# Designing a nanobody against a Mesorhizobium CcdB family protein

The target is a CcdB family protein from an unclassified Mesorhizobium, or possibly one domain of it: MARFDVYQGDGPNLLLLDIQHDTFDYLDTRLVVPLMPVKGSPPAVQRLYPVFEIGGRRMLMATPLMSAVSARQLKKPISSLSGHRDEIISAIDFLQQGH

The starting binder is a 126-residue nanobody: EVQLVESGGGLVQAGDSLRLSCTASGRTLSTHTTAWFRQAPGKEREFVSVIFAPFDFEDYADSVRGRFSISADSAKNTVYLQMNSLKPEDTAVYYCAVGRNFVAIYLGGPGSDDHWGQGTQVTVSS

Backbone model:
């Protein structure tokens, strides 16, 4: 597993984005953010809720819903958002710092 | 303190439909994650469906996809589970749960601030 790997959730509409730094791969938990299908217009605070295209679908990063999960619940990744590192980090910083 | 009341369970035949309701008091469901779980005799509790209205998000376990649908009525502070084309393997006690940790509810269980109903029995005879 690597930071910014994307995992399939238990149903077709949820993906999980791994945002934990690789230095901490030894921990039994991973810090993840849900990725959800965009329906209609994206939320007004776009920096907090970036949208990525994954598998032909527009997926919203629900940054405030980040949570720790057991690493064993994360199977094989289906893709990676490592190419979007700066936008992902900006969203997390915005949540944590307010600017 | 949240109190959750499930209703709508019963005994039906295979192919029938039922609609379960989960009504909350003391807290608004429209800003929380609400999920349905079920537990058959001798089996572990399993995820059925989830709704998170702020993002128009809903999802389903593979075993019920295409047959069940989840919805919310914010005016009644109620979440529904419409169960169509019922099968004997859908027989279980159905629980609703509400919580603030979306990922924890979705991935199989309540966190420390989650609330559960007492359950409603659904029995599907062949």
């Amino acid at each position: 597993m690597a930071r910014f790997d994307v995992y399939q959730g238990d149903g077709p509409n949820l993906l999980l984005l791994d945002i934990q730094h690789d230095t901490f791969d030894y921990l039994d938990t991973r810090l993840v953010v849900p990725l959800m299908p965009v329906k209609g217009s994206p939320p007004a605070v776009q920096r907090l809720y970036p949208v990525f295209e994954i598998g032909g679908r527009r997926m919203l990063m629900a940054t405030p819903l980040m949570s720790a999960v057991s690493a064993r619940q994360l199977k094989k990744p289906i893709s990676s958002l490592s190419g979007h590192r700066d936008e992902i980090i900006s969203a997390i910083d915005f949540l944590q710092q307010g600017h | 303190e949240v109190q959750l009341v499930e209703s709508g369970g019963g005994l039906v035949q295979a192919g029938d439909s039922l609609r379960l309701s989960c009504t909350a008091s003391g807290r608004t469901l429209s800003t929380h994650t609400t999920a349905w779980f079920r537990q058959a005799p001798g089996k572990e509790r399993e995820f059925v469906s989830v709704i998170f209205a702020p993002f128009d998000f809903e999802d389903y376990a593979d075993s019920v996809r295409g047959r069940f649908s989840i919805s919310a009525d914010s005016a009644k502070n109620t979440v529904y589970l419409q169960m169509n084309s019922l099968k004997p393997e859908d027989t279980a006690v159905y629980y609703c749960a509400v919580g603030r940790n979306f990922v924890a509810i979705y991935l199989g269980g309540p966190g420390s601030d989650d609330h559960w109903g007492q359950g409603t029995q659904v029995t599907v005879s062949s």

The site combines a target loop running from G9 to L14, a hydrophobic patch around L14, P34, M36 and L65, and polar side chains such as Y49, S67 and Q73. From the binder's CDR2, F52, F55 and F57 rest on the patch, while E58 and D59 hydrogen-bond to the loop. CDR3 places F102 and V103 on the patch and Y106 on the loop, with N101 and L107 reaching target S67 and Q73, respectively.

Residues are numbered sequentially along each chain, without an antibody numbering scheme. All structures and binding effects here are computed estimates that only experiments could confirm. Each variant is made from, and compared with, the best design so far, called the parent.

1. G109T, in the binder's CDR3, is a large predicted improvement on the parent. Glycine has no steady target contact, and threonine only grazes target Q73. More happens at the target loop, where binder F47 now packs on D10, and binder D59 and Y106 gain hydrogen bonds to the backbone of L14 and D10, respectively. Threonine is less flexible than glycine, so it may steady CDR3 in a shape that suits these contacts. The change is carried forward.

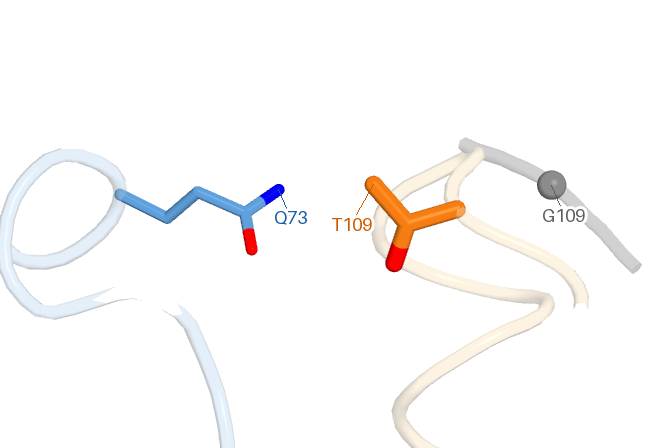
G109T beside target Q73, with the old residue in gray, the new side chain in orange and the target residue in blue. Only one of the repeated predictions is pictured each time, with dashes for its possible hydrogen bonds; the text counts only contacts that most of the models share.

2. With E58N and V103L installed, the binder is expected to bind about as well as the parent. Position 58 hydrogen-bonds to target N13 through its backbone, which asparagine can also do. Leucine at 103 keeps valine's contacts with target P34 and S67 and reaches V32 and V69 too. The added packing brings no net benefit in this pairing, and neither change is kept.

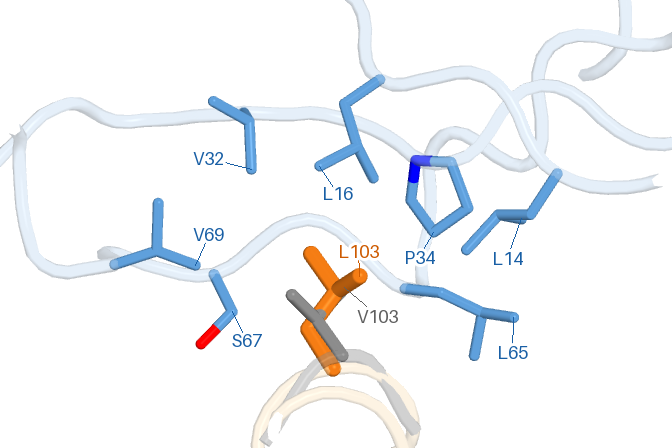
V103L among target residues including V32, P34, S67 and V69.

3. F57L in CDR2 strongly disfavors predicted binding. Phenylalanine spans target N13, L14, M36 and P37, whereas leucine retains only M36. Nearby, binder F55 loses contact with target M36 and L60, and binder D56 loses its backbone hydrogen bond to target K39, although binder D59 gains a bond to target N13. The broad ring probably both bridges loop and patch and holds its neighbors in place.

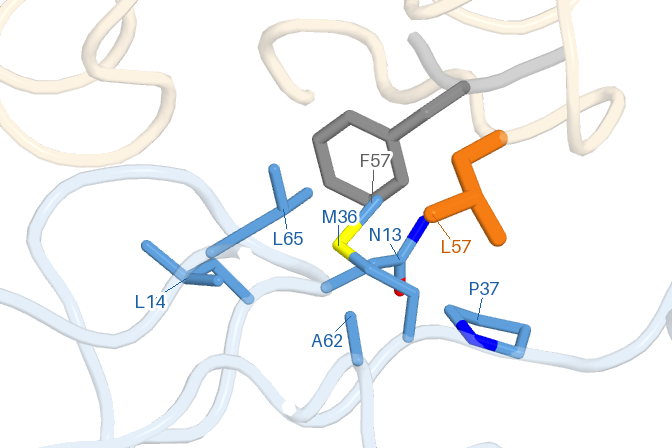
F57L with target N13, L14, M36 and P37.

4. Y106L, in CDR3, is a large computed regression from the parent. Tyrosine lies against target G9, D10 and L14 and hydrogen-bonds to the backbone of D10 and G11. Leucine touches target P12 and L14 but has no hydroxyl to offer. Binder F47, D56 and F57 each lose a contact as well, while binder T109 gains a hydrogen bond to target Q73. Hydrophobic packing alone seems insufficient against this exposed backbone.

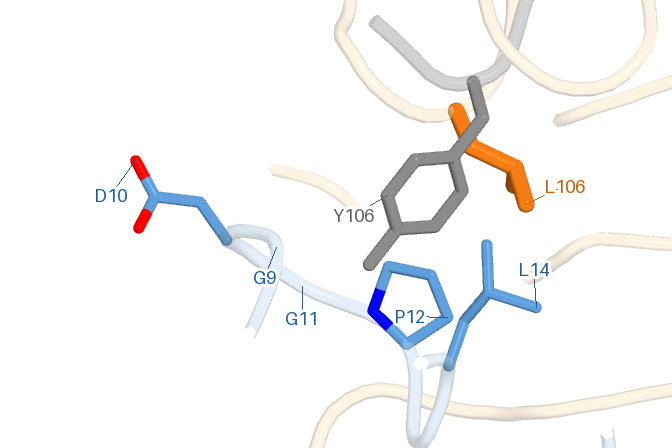
Y106L beside target G9, D10, G11, P12 and L14.

5. With F102M installed, the nanobody is predicted to be an inferior binder. Phenylalanine sits among target L14, P34, M36 and L65. Methionine keeps all but L65, and binder D59 also loses its packing on target P12. Methionine suits a nonpolar setting, but its thin, flexible chain probably covers the patch less well than a flat ring.

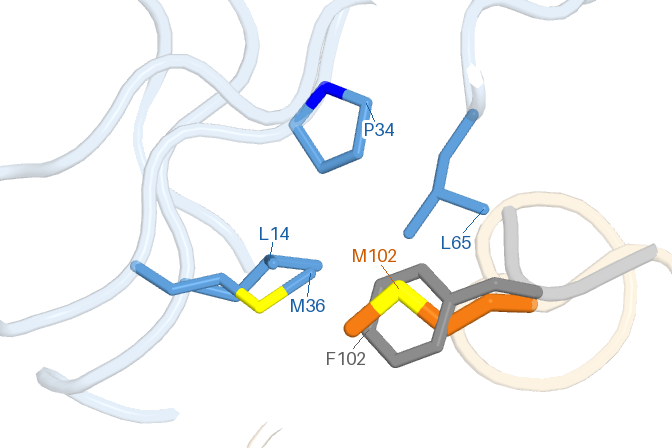
F102M among target L14, P34, M36 and L65.

6. F102R, at the same CDR3 position, strongly disfavors modelled binding. The variant cannot be placed reliably, so arginine's contacts are unknown. A likely difficulty is that the phenylalanine it replaces is surrounded by nonpolar target side chains, which would do little to compensate for burying a charge.

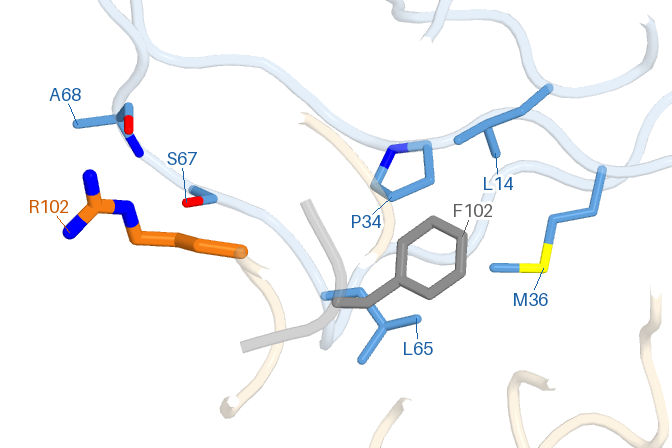
F102R with target residues including L14, P34, M36 and L65.

7. F55Y, in CDR2, is a predicted improvement on the parent. The ring still packs against target M36, Y49, A62 and L65, giving up L60 while gaining a hydrogen bond to Y49. Tyrosine appears to suit this spot because the target offers both a nonpolar surface for the ring and a polar partner for the hydroxyl. The parent now carries G109T and F55Y.

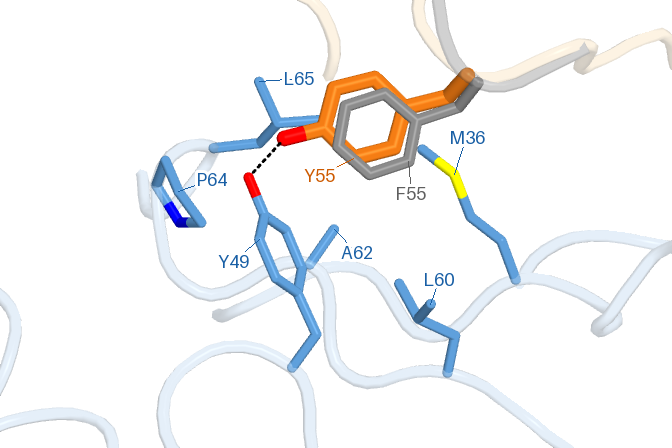
F55Y with target M36, Y49, L60, A62 and L65.

8. With A104L and D114T installed in CDR3, the nanobody is expected to be a superior binder. Alanine at 104 makes no lasting target contact, while leucine brushes target S67, A68 and V69. Position 114 has no steady contact before or after, but loses a negative charge. Light extra packing or an indirect effect on CDR3 could contribute, and neither change is tested alone. Both join the parent.

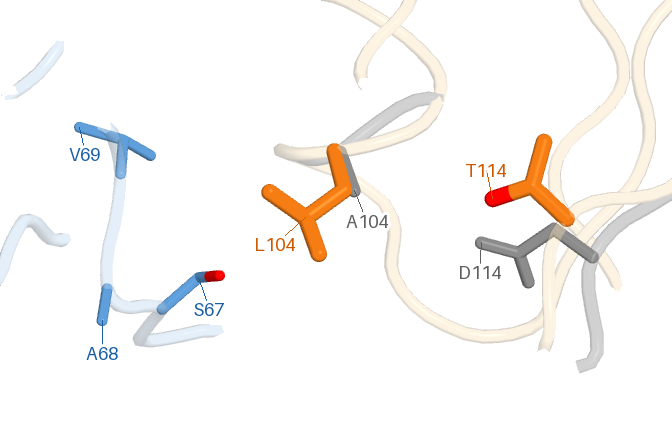
A104L and D114T, shown with target S67, A68 and V69.

9. H32D in CDR1 and N101D in CDR3 together have a roughly neutral influence on predicted binding. Neither histidine nor aspartate at 32 steadily engages the target. At 101, aspartate preserves asparagine's hydrogen bond to target S67, plausibly because the two are similar in shape and both can accept a bond from serine. The parent stays as it is.

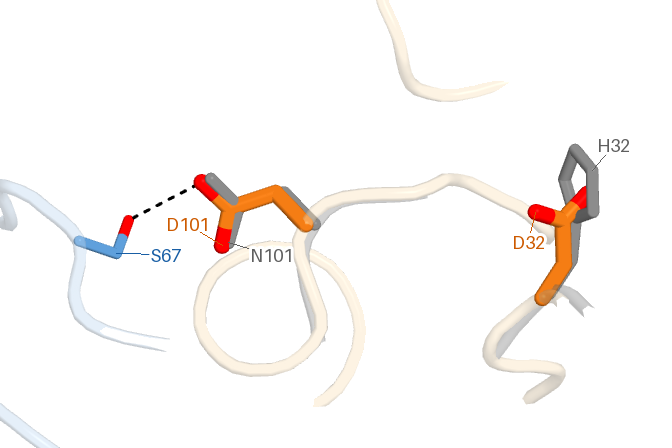
N101D and H32D, shown with target S67.

10. F102L is a large predicted step back from the parent. Where phenylalanine packs against target L14, P34, M36 and L65, leucine loses P34 and only skims the others. Being hydrophobic is evidently not enough here. The shorter, branched side chain seems unable to fill the space that the ring occupies.

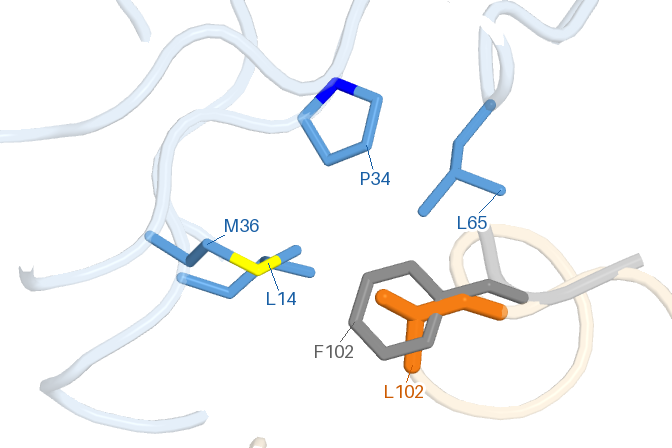
F102L among target L14, P34, M36 and L65.

11. With D59I installed in CDR2, the binder is expected to be far inferior to the parent. Aspartate nestles against target G11, P12 and N13 and hydrogen-bonds to the backbone of N13 and L14. The variant's binding arrangement is too uncertain to describe. Isoleucine's side chain cannot form hydrogen bonds, however, so losing that polar grip on the loop is a reasonable explanation.

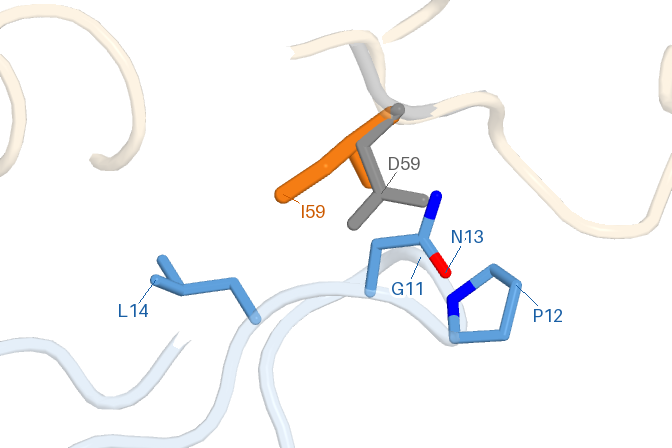
D59I laid onto the parent's pose, beside target G11, P12, N13 and L14.

12. L29V in CDR1, paired with N101D, leaves computed binding about the same. Position 29 has no steady target contact with either side chain, and aspartate at 101 again keeps the hydrogen bond to target S67. This adds to the impression that 101 tolerates either an amide or a carboxylate. Neither change is carried forward.

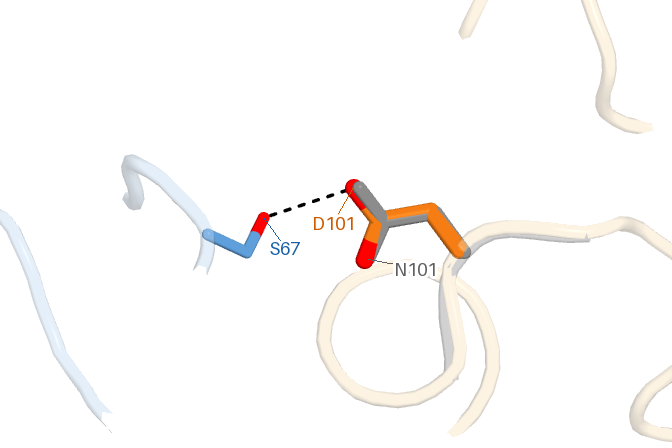
N101D beside target S67.

13. N101D combined with F102L is a large modelled regression from the parent. The hydrogen bond from 101 to target S67 survives, but leucine at 102 again loses target P34 and makes only glancing contact with L14, M36 and L65. Since F102L alone also fares much worse than this parent, the missing ring is the likely cause.

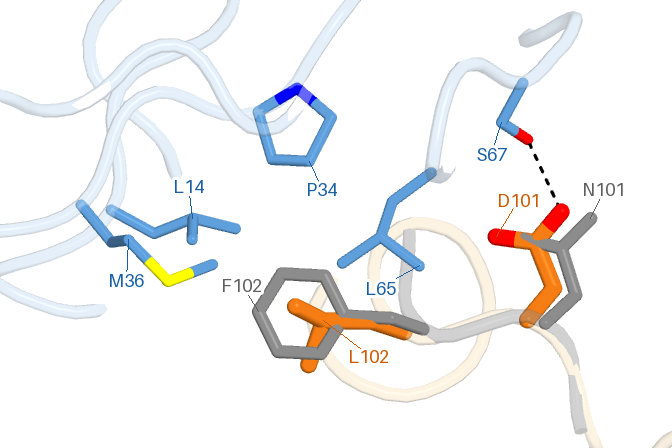
F102L and N101D with target L14, P34, M36, L65 and S67.

14. With only L29V installed, the nanobody is predicted to be a roughly equivalent binder. Neither leucine nor valine makes steady contact with the target from this CDR1 position. Trimming one nonpolar side chain to another apparently matters little to the interface, and the parent is retained.

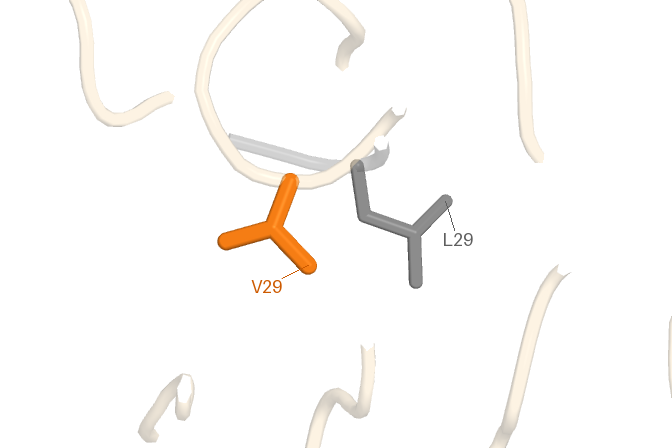
L29V in the binder, with no target residue close enough to be drawn.

15. H32D together with F102L strongly disfavors predicted binding. Position 32 still has no steady contact, and leucine at 102 keeps only target L65, losing L14, P34 and M36. Binder D59 gains a hydrogen bond to target N13 but stops packing on P12, and binder Y106 loses its bond to the backbone of target D10. The contacts differ from those in variants 10 and 13, but F102L is again probably enough to explain the result.

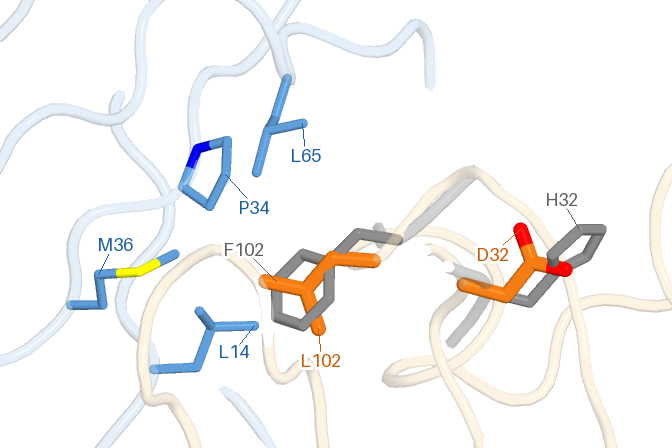
F102L and H32D, shown with target L14, P34, M36 and L65.

16. Y106W is a large predicted regression from the parent. Tryptophan lies against target N13 and L14, giving up tyrosine's packing on G9 and D10 and its bonds to the backbone of D10 and G11. Binder D59 gains a hydrogen bond to target N13, but binder F47, D56 and F57 lose the same contacts as with Y106L. Both a smaller side chain and a larger aromatic one fall short, suggesting that the loop needs tyrosine's shape and hydroxyl.

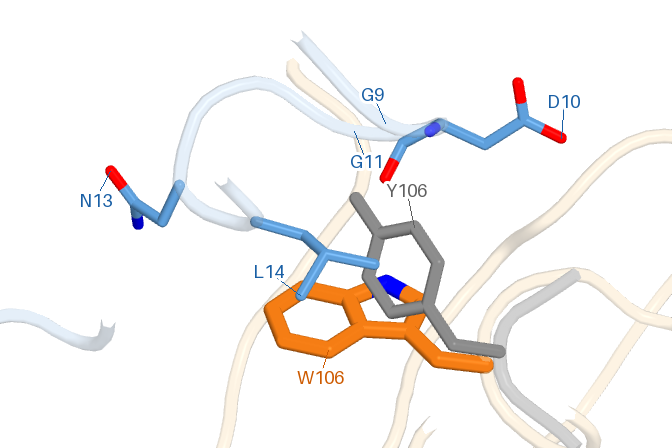
Y106W beside target G9, D10, G11, N13 and L14.

17. With Y55T and Y106W installed, the nanobody is expected to be a far poorer binder. No dependable model of the complex emerges, so new contacts cannot explain the result. Threonine lacks the ring that rests on target M36, Y49, A62 and L65, and tryptophan replaces the tyrosine that bonds to the target loop. Y106W is already very unfavorable alone, which leaves the separate effect of Y55T unknown.

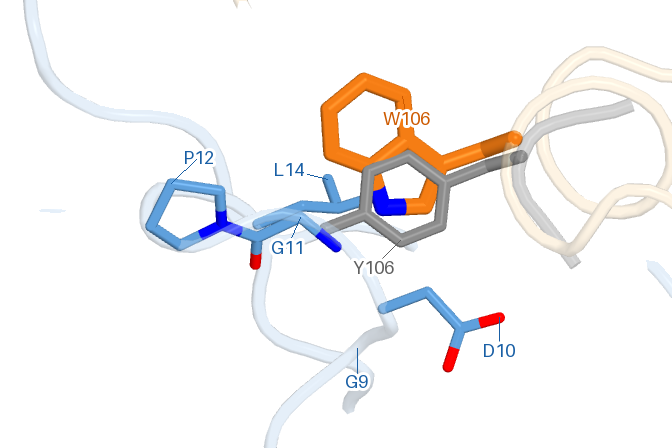
Y106W with target G9, D10, G11, P12 and L14.

The best design overall is variant 8, which carries F55Y, A104L, G109T and D114T. Its interface is modelled with confidence, and it is predicted to bind far better than the starting nanobody.

Its sequence is: EVQLVESGGGLVQAGDSLRLSCTASGRTLSTHTTAWFRQAPGKEREFVSVIFAPYDFEDYADSVRGRFSISADSAKNTVYLQMNSLKPEDTAVYYCAVGRNFVLIYLGTPGSDTHWGQGTQVTVSS

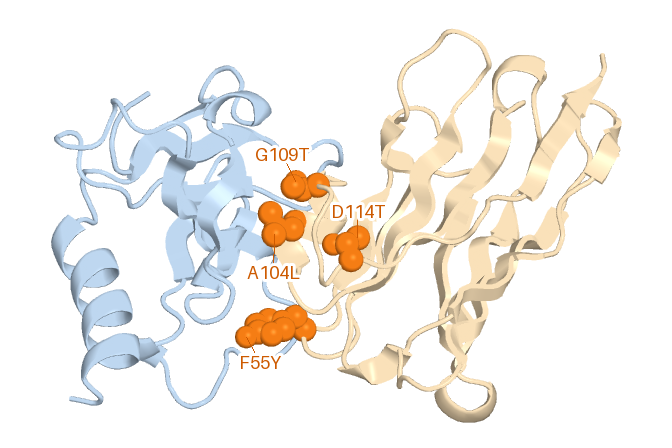
The whole final complex, with the target in pale blue, the binder in pale orange and the side chains that differ from the start as orange spheres.

Against this target, the predictions favor aromatic rings over the hydrophobic patch. Binder positions 57 and 102 do best with phenylalanine, the first linking target N13 and L14 to M36 and P37, the second covering target L14, P34, M36 and L65. Binder position 55 prefers tyrosine, which adds a hydrogen bond to target Y49. Along the target loop, they favor side chains that bond to exposed backbone: aspartate at binder position 59 and tyrosine at 106.

Around that core, the predictions favor threonine over glycine at binder position 109, and L104 with T114 as a pair. The changes tried at 29, 32, 58, 101 and 103 appear tolerated, mostly in pairs, without a gain. The binder changes to avoid, on this computed evidence, are leucine at 57, isoleucine at 59, methionine, leucine or arginine at 102, and leucine or tryptophan at 106.